# Designing a nanobody against a GxxExxY protein

Our target is a GxxExxY protein from Flaviaesturariibacter flavus.

Target sequence: MDIEKIAADIVDAAITVHRALGPGLLESAYKLAFAREMELRGYKVDLEVPINYHYKGADLGKTYAMDVLINDLVPVEIKAADCFAPIHLAQTLTYLKLYDRRLGFLLNFNVVLMKEGIRRIVNNWHYQNAS

Starting nanobody, numbered sequentially along the chain: QVQLVESGGGLVQAGGSLRLSCGASGTVGSLQSMGWYRQASGKQRELVASISSDGDTKYADSVKGRFTISRDNAKNTVYLQMNSLKPEDTAVYYCKAIFKYGSTIYIYWGQGTQVTVSS

Backbone model:
Amino acid sequence: MDIEKIAADIVDAAITVHRALGPGLLESAYKLAFAREMELRGYKVDLEVPINYHYKGADLGKTYAMDVLINDLVPVEIKAADCFAPIHLAQTLTYLKLYDRRLGFLLNFNVVLMKEGIRRIVNNWHYQNAS
Amino acid sequence: QVQLVESGGGLVQAGGSLRLSCGASGTVGSLQSMGWYRQASGKQRELVASISSDGDTKYADSVKGRFTISRDNAKNTVYLQMNSLKPEDTAVYYCKAIFKYGSTIYIYWGQGTQVTVSS
Repeated sequence: MDIEKIAADIVDAAITVHRALGPGLLESAYKLAFAREMELRGYKVDLEVPINYHYKGADLGKTYAMDVLINDLVPVEIKAADCFAPIHLAQTLTYLKLYDRRLGFLLNFNVVLMKEGIRRIVNNWHYQNAS
Repeated sequence: QVQLVESGGGLVQAGGSLRLSCGASGTVGSLQSMGWYRQASGKQRELVASISSDGDTKYADSVKGRFTISRDNAKNTVYLQMNSLKPEDTAVYYCKAIFKYGSTIYIYWGQGTQVTVSS
């Protein structure tokens, strides 16, 4: 599956969900609706995916849980907040680096226009802090 | 439960070559990525090369054209062919592997293997 096709479907699914539900619902409602929309489009969807570290044989335990993971390739973070906080973008980039993936999304459904709630995040090896 | 076994480090003269290998043993899930990091004395650990399950490869700029990462999916083993070695390549080299088991991502690190390049 082409990662750019996955990206296009993520954007379209987010818009579709926002059109159907509108702003003002709980974050969990958007997460489940988005997951369902992606499943209907034929994607494997995992929810609340923990990341567990093992360092030199030691289990460091769970430090993060990704909201949504599409086809084991694309992390998606779901928000229903007044605005993005810088920590949300940093968190998504951290998932990309930890999981060694190039592309992630941050989706905030508490917006008037869904285009304003969609952030594409790229892990560029050559410019770690330039993205 | 999963153990990473590294081999192939050692002492080599500048211009020489080494081949590192790292095998994952134990009950593993779906392999997501394997790679090599290095840490020179007094410096931060830096990525050297990685290969993801979809075949995407990445290299640090300092090693491009000299190092080649490869993988044997059947054995959950990653290799790093290091050619044209330079003294600045001297470091402890760590294997990293990422697996998905059930719904959880697991990140494993090896114990490290010393590579020393003499001038």

Every structure and outcome here is a computed prediction, and no affinity has been measured.

## Trial 1: K100Y

We begin in the binder's CDR3 with K100Y. The lysine forms salt bridges with target D46 and D72 and rests against L69 and D72, although the target's like-charged K44 is close by.

The modelled interface deteriorates sharply, so we keep the starting design as our baseline, the best so far. The variant cannot be placed with confidence. Tyrosine carries no positive charge, and losing both salt bridges is the likely cost.

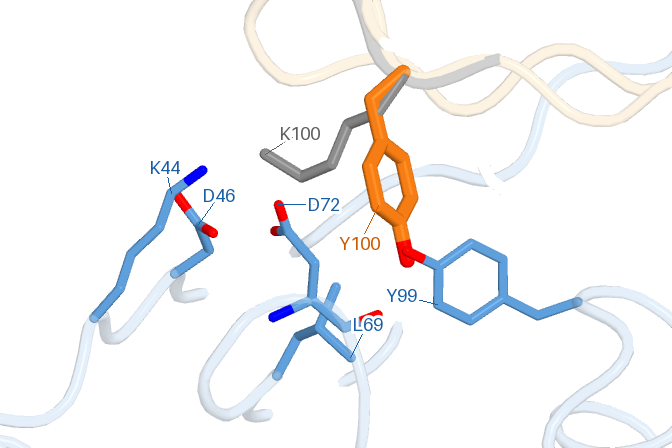
K100Y is laid onto the earlier pose near target K44, D46, L69 and D72, with the old side chain gray, the new one orange and target residues blue. Throughout, dashed lines are the polar contacts of just the one model drawn; a bond that most other predictions lack is treated as absent in the text.

## Trial 2: I98F

Next comes I98F, also in CDR3, where the isoleucine leans on Y99 in a target helix.

Here too the modelled interface deteriorates badly, and I98 stays. No reliable pose emerges for us to inspect. Both side chains are hydrophobic, so the trouble may be shape: a rigid ring may not fit where the smaller isoleucine does.

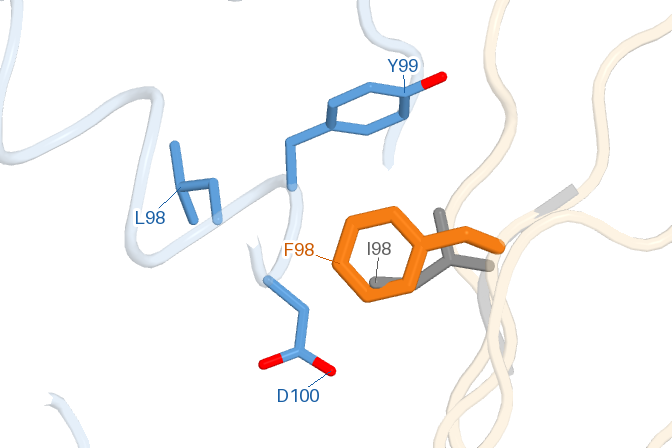
I98F is shown beside target L98, Y99 and D100.

## Trial 3: Q32K and D56F

Now take two mutations together, Q32K in CDR1 and D56F in CDR2. Q32 hydrogen-bonds to target Y99 and R101 and lies against Y99, while D56 only grazes target R102.

The modelled interface improves, and this becomes the baseline. K32 adds a salt bridge to target D72, keeping the Y99 packing and a backbone hydrogen bond to R101. F56 settles against target R102, and binder D54 gains a salt bridge to that arginine and contact with target L73. Charge pairing and aromatic packing could both help, but we cannot divide the credit.

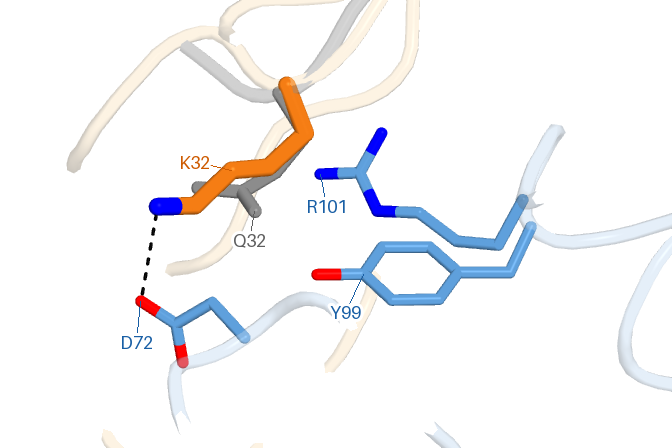
Q32K is shown with target D72, Y99 and R101.

## Trial 4: Y106E

Back in CDR3, we have Y106E. The tyrosine lies against N52 on a target strand.

With this single mutation the modelled interface improves, and we carry it forward. Glutamate keeps that contact and hydrogen-bonds to target N52 and H54, while the binder's framework W109 gains packing and a hydrogen bond with target Y53. These polar strand residues seem better served by a carboxylate than by a ring.

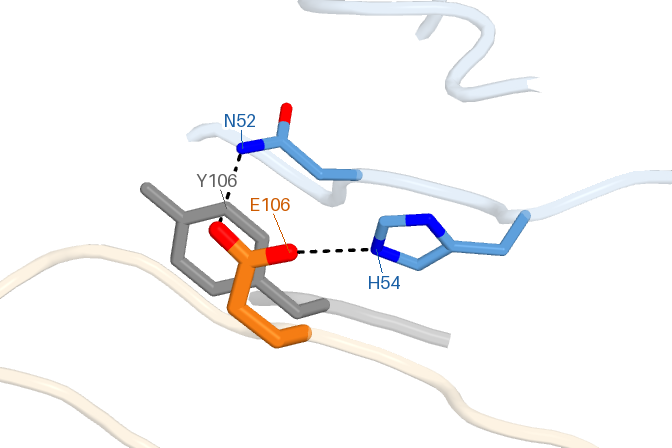
Y106E is shown with target N52 and H54.

## Trial 5: S103R

S103R changes a CDR3 serine that touches target D46.

The modelled interface is essentially unchanged, so the baseline stands. You might expect arginine to pair with the aspartate, but it simply rests there without a salt bridge. Having an opposite charge nearby is apparently not enough.

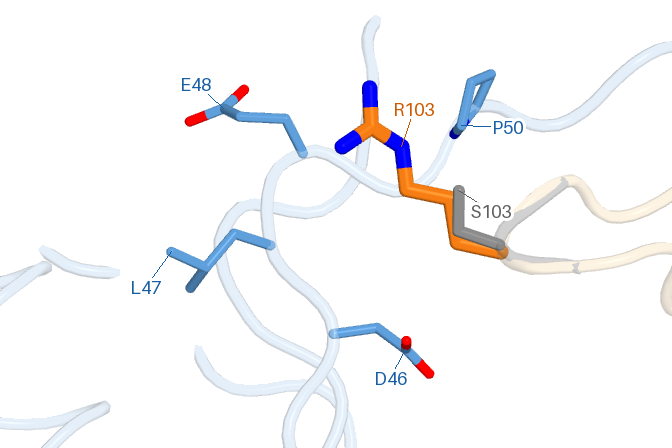
S103R is shown near target D46, E48 and P50.

## Trial 6: K32R

What about K32R? This CDR1 lysine has its salt bridge to target D72, packing on D72 and Y99, and a backbone hydrogen bond to R101.

The modelled interface deteriorates, and we retain lysine. Arginine keeps those interactions but brings its charge close to target R101, and binder T104 loses touch with target P50. Repulsion between the arginines is a plausible explanation.

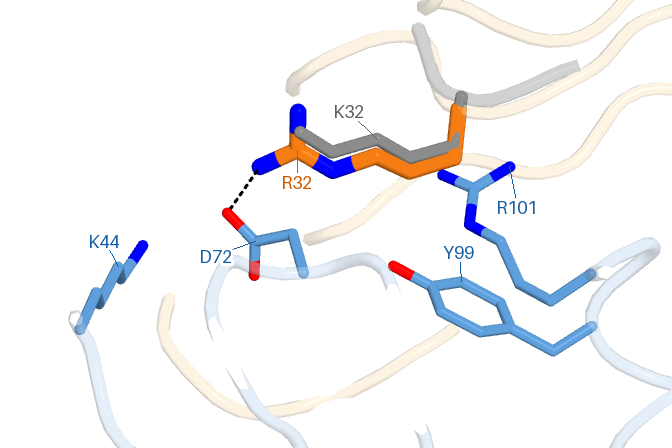
K32R is shown among target K44, D72, Y99 and R101.

## Trial 7: I105Y

We turn to I105Y in CDR3. The isoleucine nestles against target V49, I51 and Y99, and its backbone hydrogen-bonds to the backbone of P50 and N52.

The result is a steep deterioration of the modelled interface, leaving the baseline in place. The prediction gives no trustworthy arrangement of the pair. Tyrosine is probably too large for this hydrophobic spot and may disrupt the backbone pairing too.

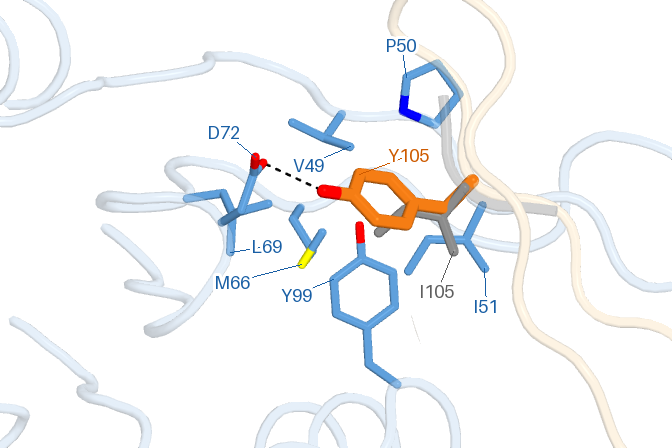
I105Y is shown with target residues including V49, P50, I51 and Y99.

## Trial 8: T57I

In CDR2, T57I replaces a threonine that forms a backbone-to-backbone hydrogen bond with target Q128.

The modelled interface holds about level, and the mutation is not adopted. Isoleucine preserves the bond and adds contact with target A130. Since the bond belongs to the backbone, a similarly branched side chain can presumably support it equally well.

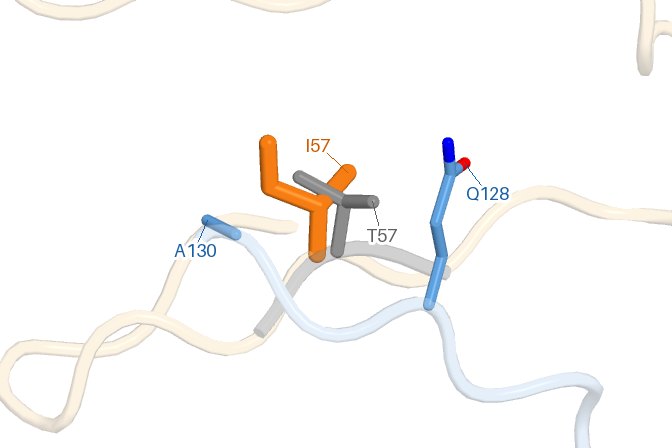
T57I is shown with target Q128 and A130.

## Trial 9: S50L and F56N

Here are two CDR2 mutations, S50L and F56N. S50 hydrogen-bonds to target D100, and F56 lies against R102, Y127 and N129 in the target's loops.

Together they make the modelled interface deteriorate, and neither is kept. L50 packs against target D100, which gains a hydrogen bond from binder Y37 and a salt bridge from binder K96 but loses its bridge to binder K58. N56 finds no lasting contact, and binder S53 and D54 lose contacts too. I suspect the missing ring, though this pair cannot establish that.

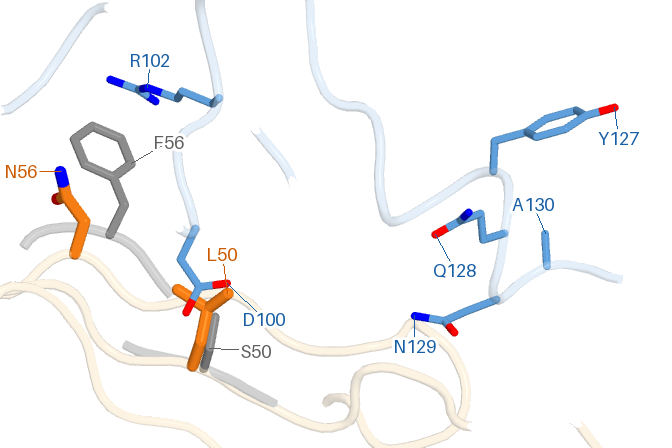
S50L and F56N are shown with target residues including D100, R102, Y127 and N129.

## Trial 10: F56W

Staying at that position, F56W enlarges the ring that meets target R102, Y127 and N129.

We see little change in the modelled interface, so F56 remains. Tryptophan packs against target R101, R102 and Y127, while binder K58, K96 and W109 give up some interactions. Either aromatic seems acceptable, with no evident reward for extra size.

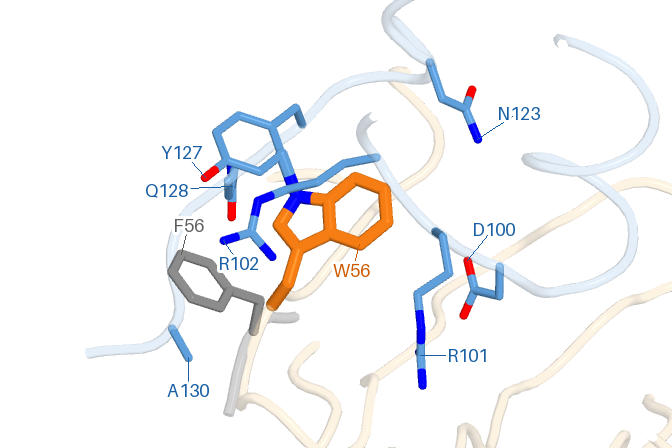
F56W is shown with target residues including R101, R102 and Y127.

## Trial 11: F56N and E106Y

Now F56N is paired with E106Y. In the baseline, F56 covers target R102, Y127 and N129, and E106 hydrogen-bonds to target N52 and H54.

The modelled interface deteriorates, and both mutations are dropped. N56 scarcely reaches target R102, and Y106 touches target N52 without either hydrogen bond. Reversing trial 4 probably costs something, so once again we cannot blame asparagine alone.

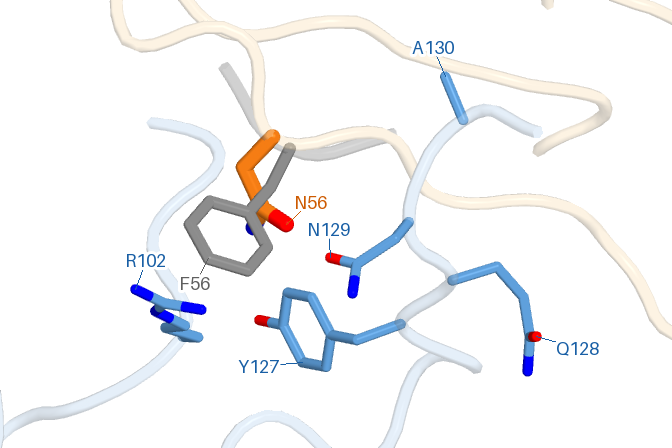
F56N is shown near target R102, Y127 and N129.

## Trial 12: T57Q, Y59R and I105L

This trial combines T57Q and Y59R in CDR2 with I105L in CDR3. T57 has its backbone bond to target Q128, Y59 brushes target W125 and H126, and I105 sits against target V49, I51 and Y99.

Overall the modelled interface deteriorates, and we stay with the baseline. Q57 loses the backbone bond, R59 hydrogen-bonds to the backbone of target N129, and L105 keeps isoleucine's contacts. Binder K100 also stops packing against target D72. Those losses may matter, but no mutation is isolated.

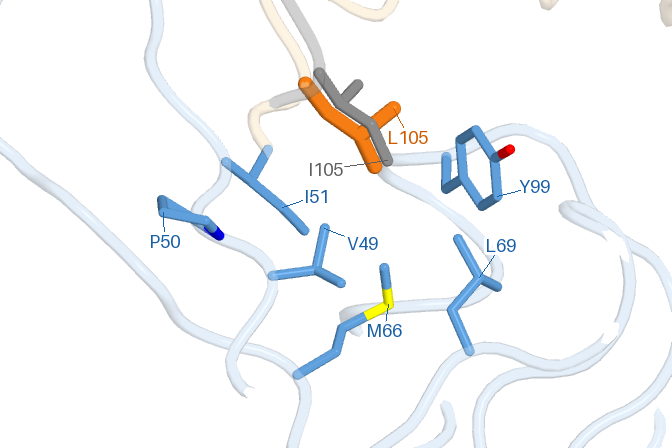
I105L is shown with target residues including V49, P50, I51 and Y99.

## Trial 13: K32G

K32G removes the CDR1 side chain that pairs with target D72 and lies against Y99.

The modelled interface deteriorates severely, and K32 stays. We get no dependable pose. Glycine offers neither charge nor packing and may loosen the loop. The starting glutamine supported a pose, so charge alone is unlikely to explain this.

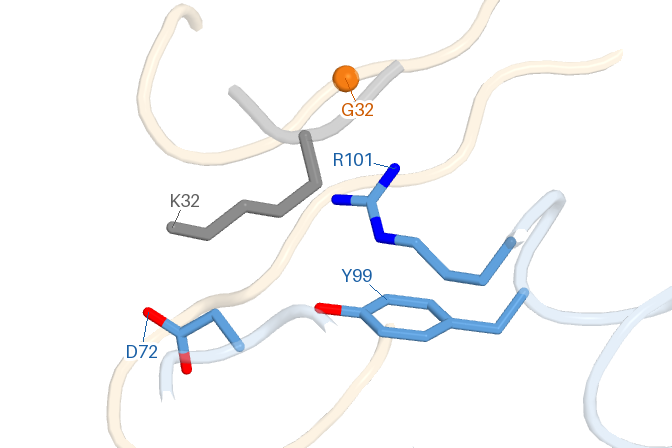
K32G is shown with target D72, Y99 and R101.

## Trial 14: S50M

S50M replaces the CDR2 serine that hydrogen-bonds to target D100.

This time the modelled interface improves, giving us a new baseline. Methionine packs against D100, binder Y37 hydrogen-bonds to it, and binder K96 contacts it and bonds to the backbone of target K97. Binder K58 loses its contacts with target D100 and Y127. Methionine may fill space while neighbours satisfy the aspartate. Leucine brought a similar rearrangement in trial 9, but alongside F56N, so we cannot rank the two directly.

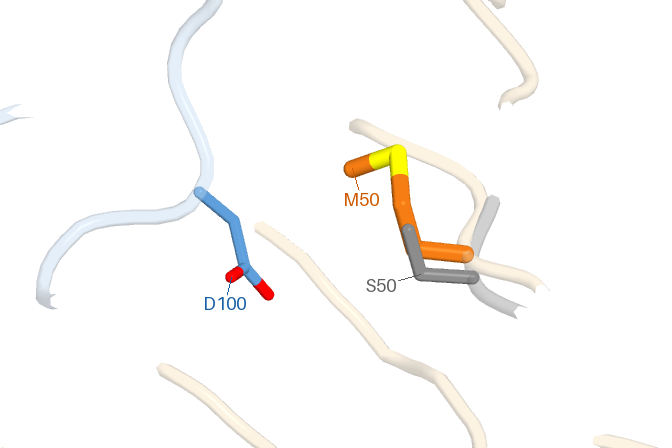
S50M is shown beside target D100.

## Trial 15: S53D, Y59Q and T104I

Consider S53D and Y59Q in CDR2 with T104I in CDR3. S53 only skims target R101, Y59 has no persistent contact, and T104 rests on target P50.

The modelled interface improves, and all three are kept. D53 forms a salt bridge with target R101, Q59 still has no stable partner, and I104 stays on target P50. The new charge pair and a more hydrophobic neighbour for proline are both plausible contributors, neither tested alone.

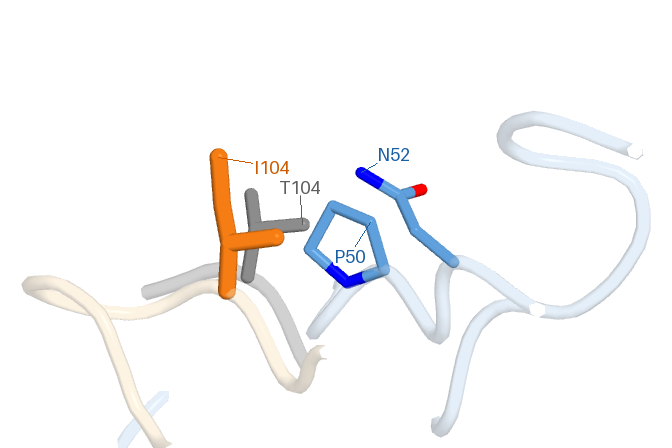
T104I is shown with target P50 and N52.

## What this target wants

The best design carries Q32K, S50M, S53D, D56F, Y59Q, T104I and Y106E. Its interface is confidently predicted and far better than the starting model's.

Final sequence: QVQLVESGGGLVQAGGSLRLSCGASGTVGSLKSMGWYRQASGKQRELVAMISDDGFTKQADSVKGRFTISRDNAKNTVYLQMNSLKPEDTAVYYCKAIFKYGSIIEIYWGQGTQVTVSS

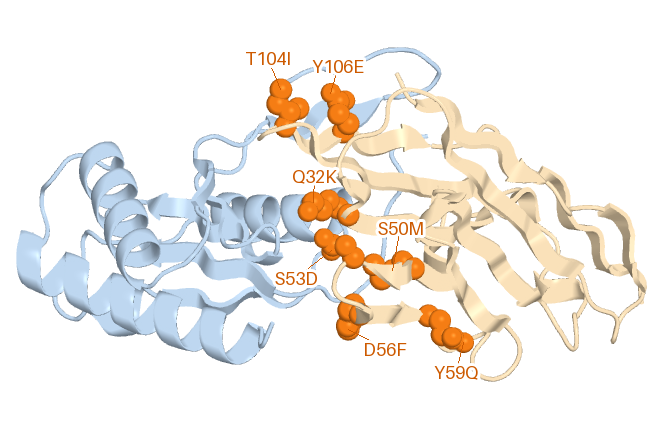
The whole final complex has the target in pale blue and the binder in pale orange, with side chains that differ from the start as orange spheres.

The predictions favor a CDR3 that pairs its backbone with the target strand from P50 to H54. Binder I105 and I107 supply hydrophobic packing there, E106 supplies hydrogen bonds, and I98 lies against target Y99. They also favor binder lysines at 32 and 100, facing the acidic patch of target D46 and D72.

In CDR2, they favor methionine at 50 against target D100 and an aromatic at 56 against target R102. Binder aspartates at 53 and 54 complement target R101 and R102, though their separate value is untested.

The models argue against phenylalanine at binder position 98, tyrosine at 100 or 105, and glycine or arginine at 32. On this surface, the right shape and a well-placed charge appear to count for more than added bulk.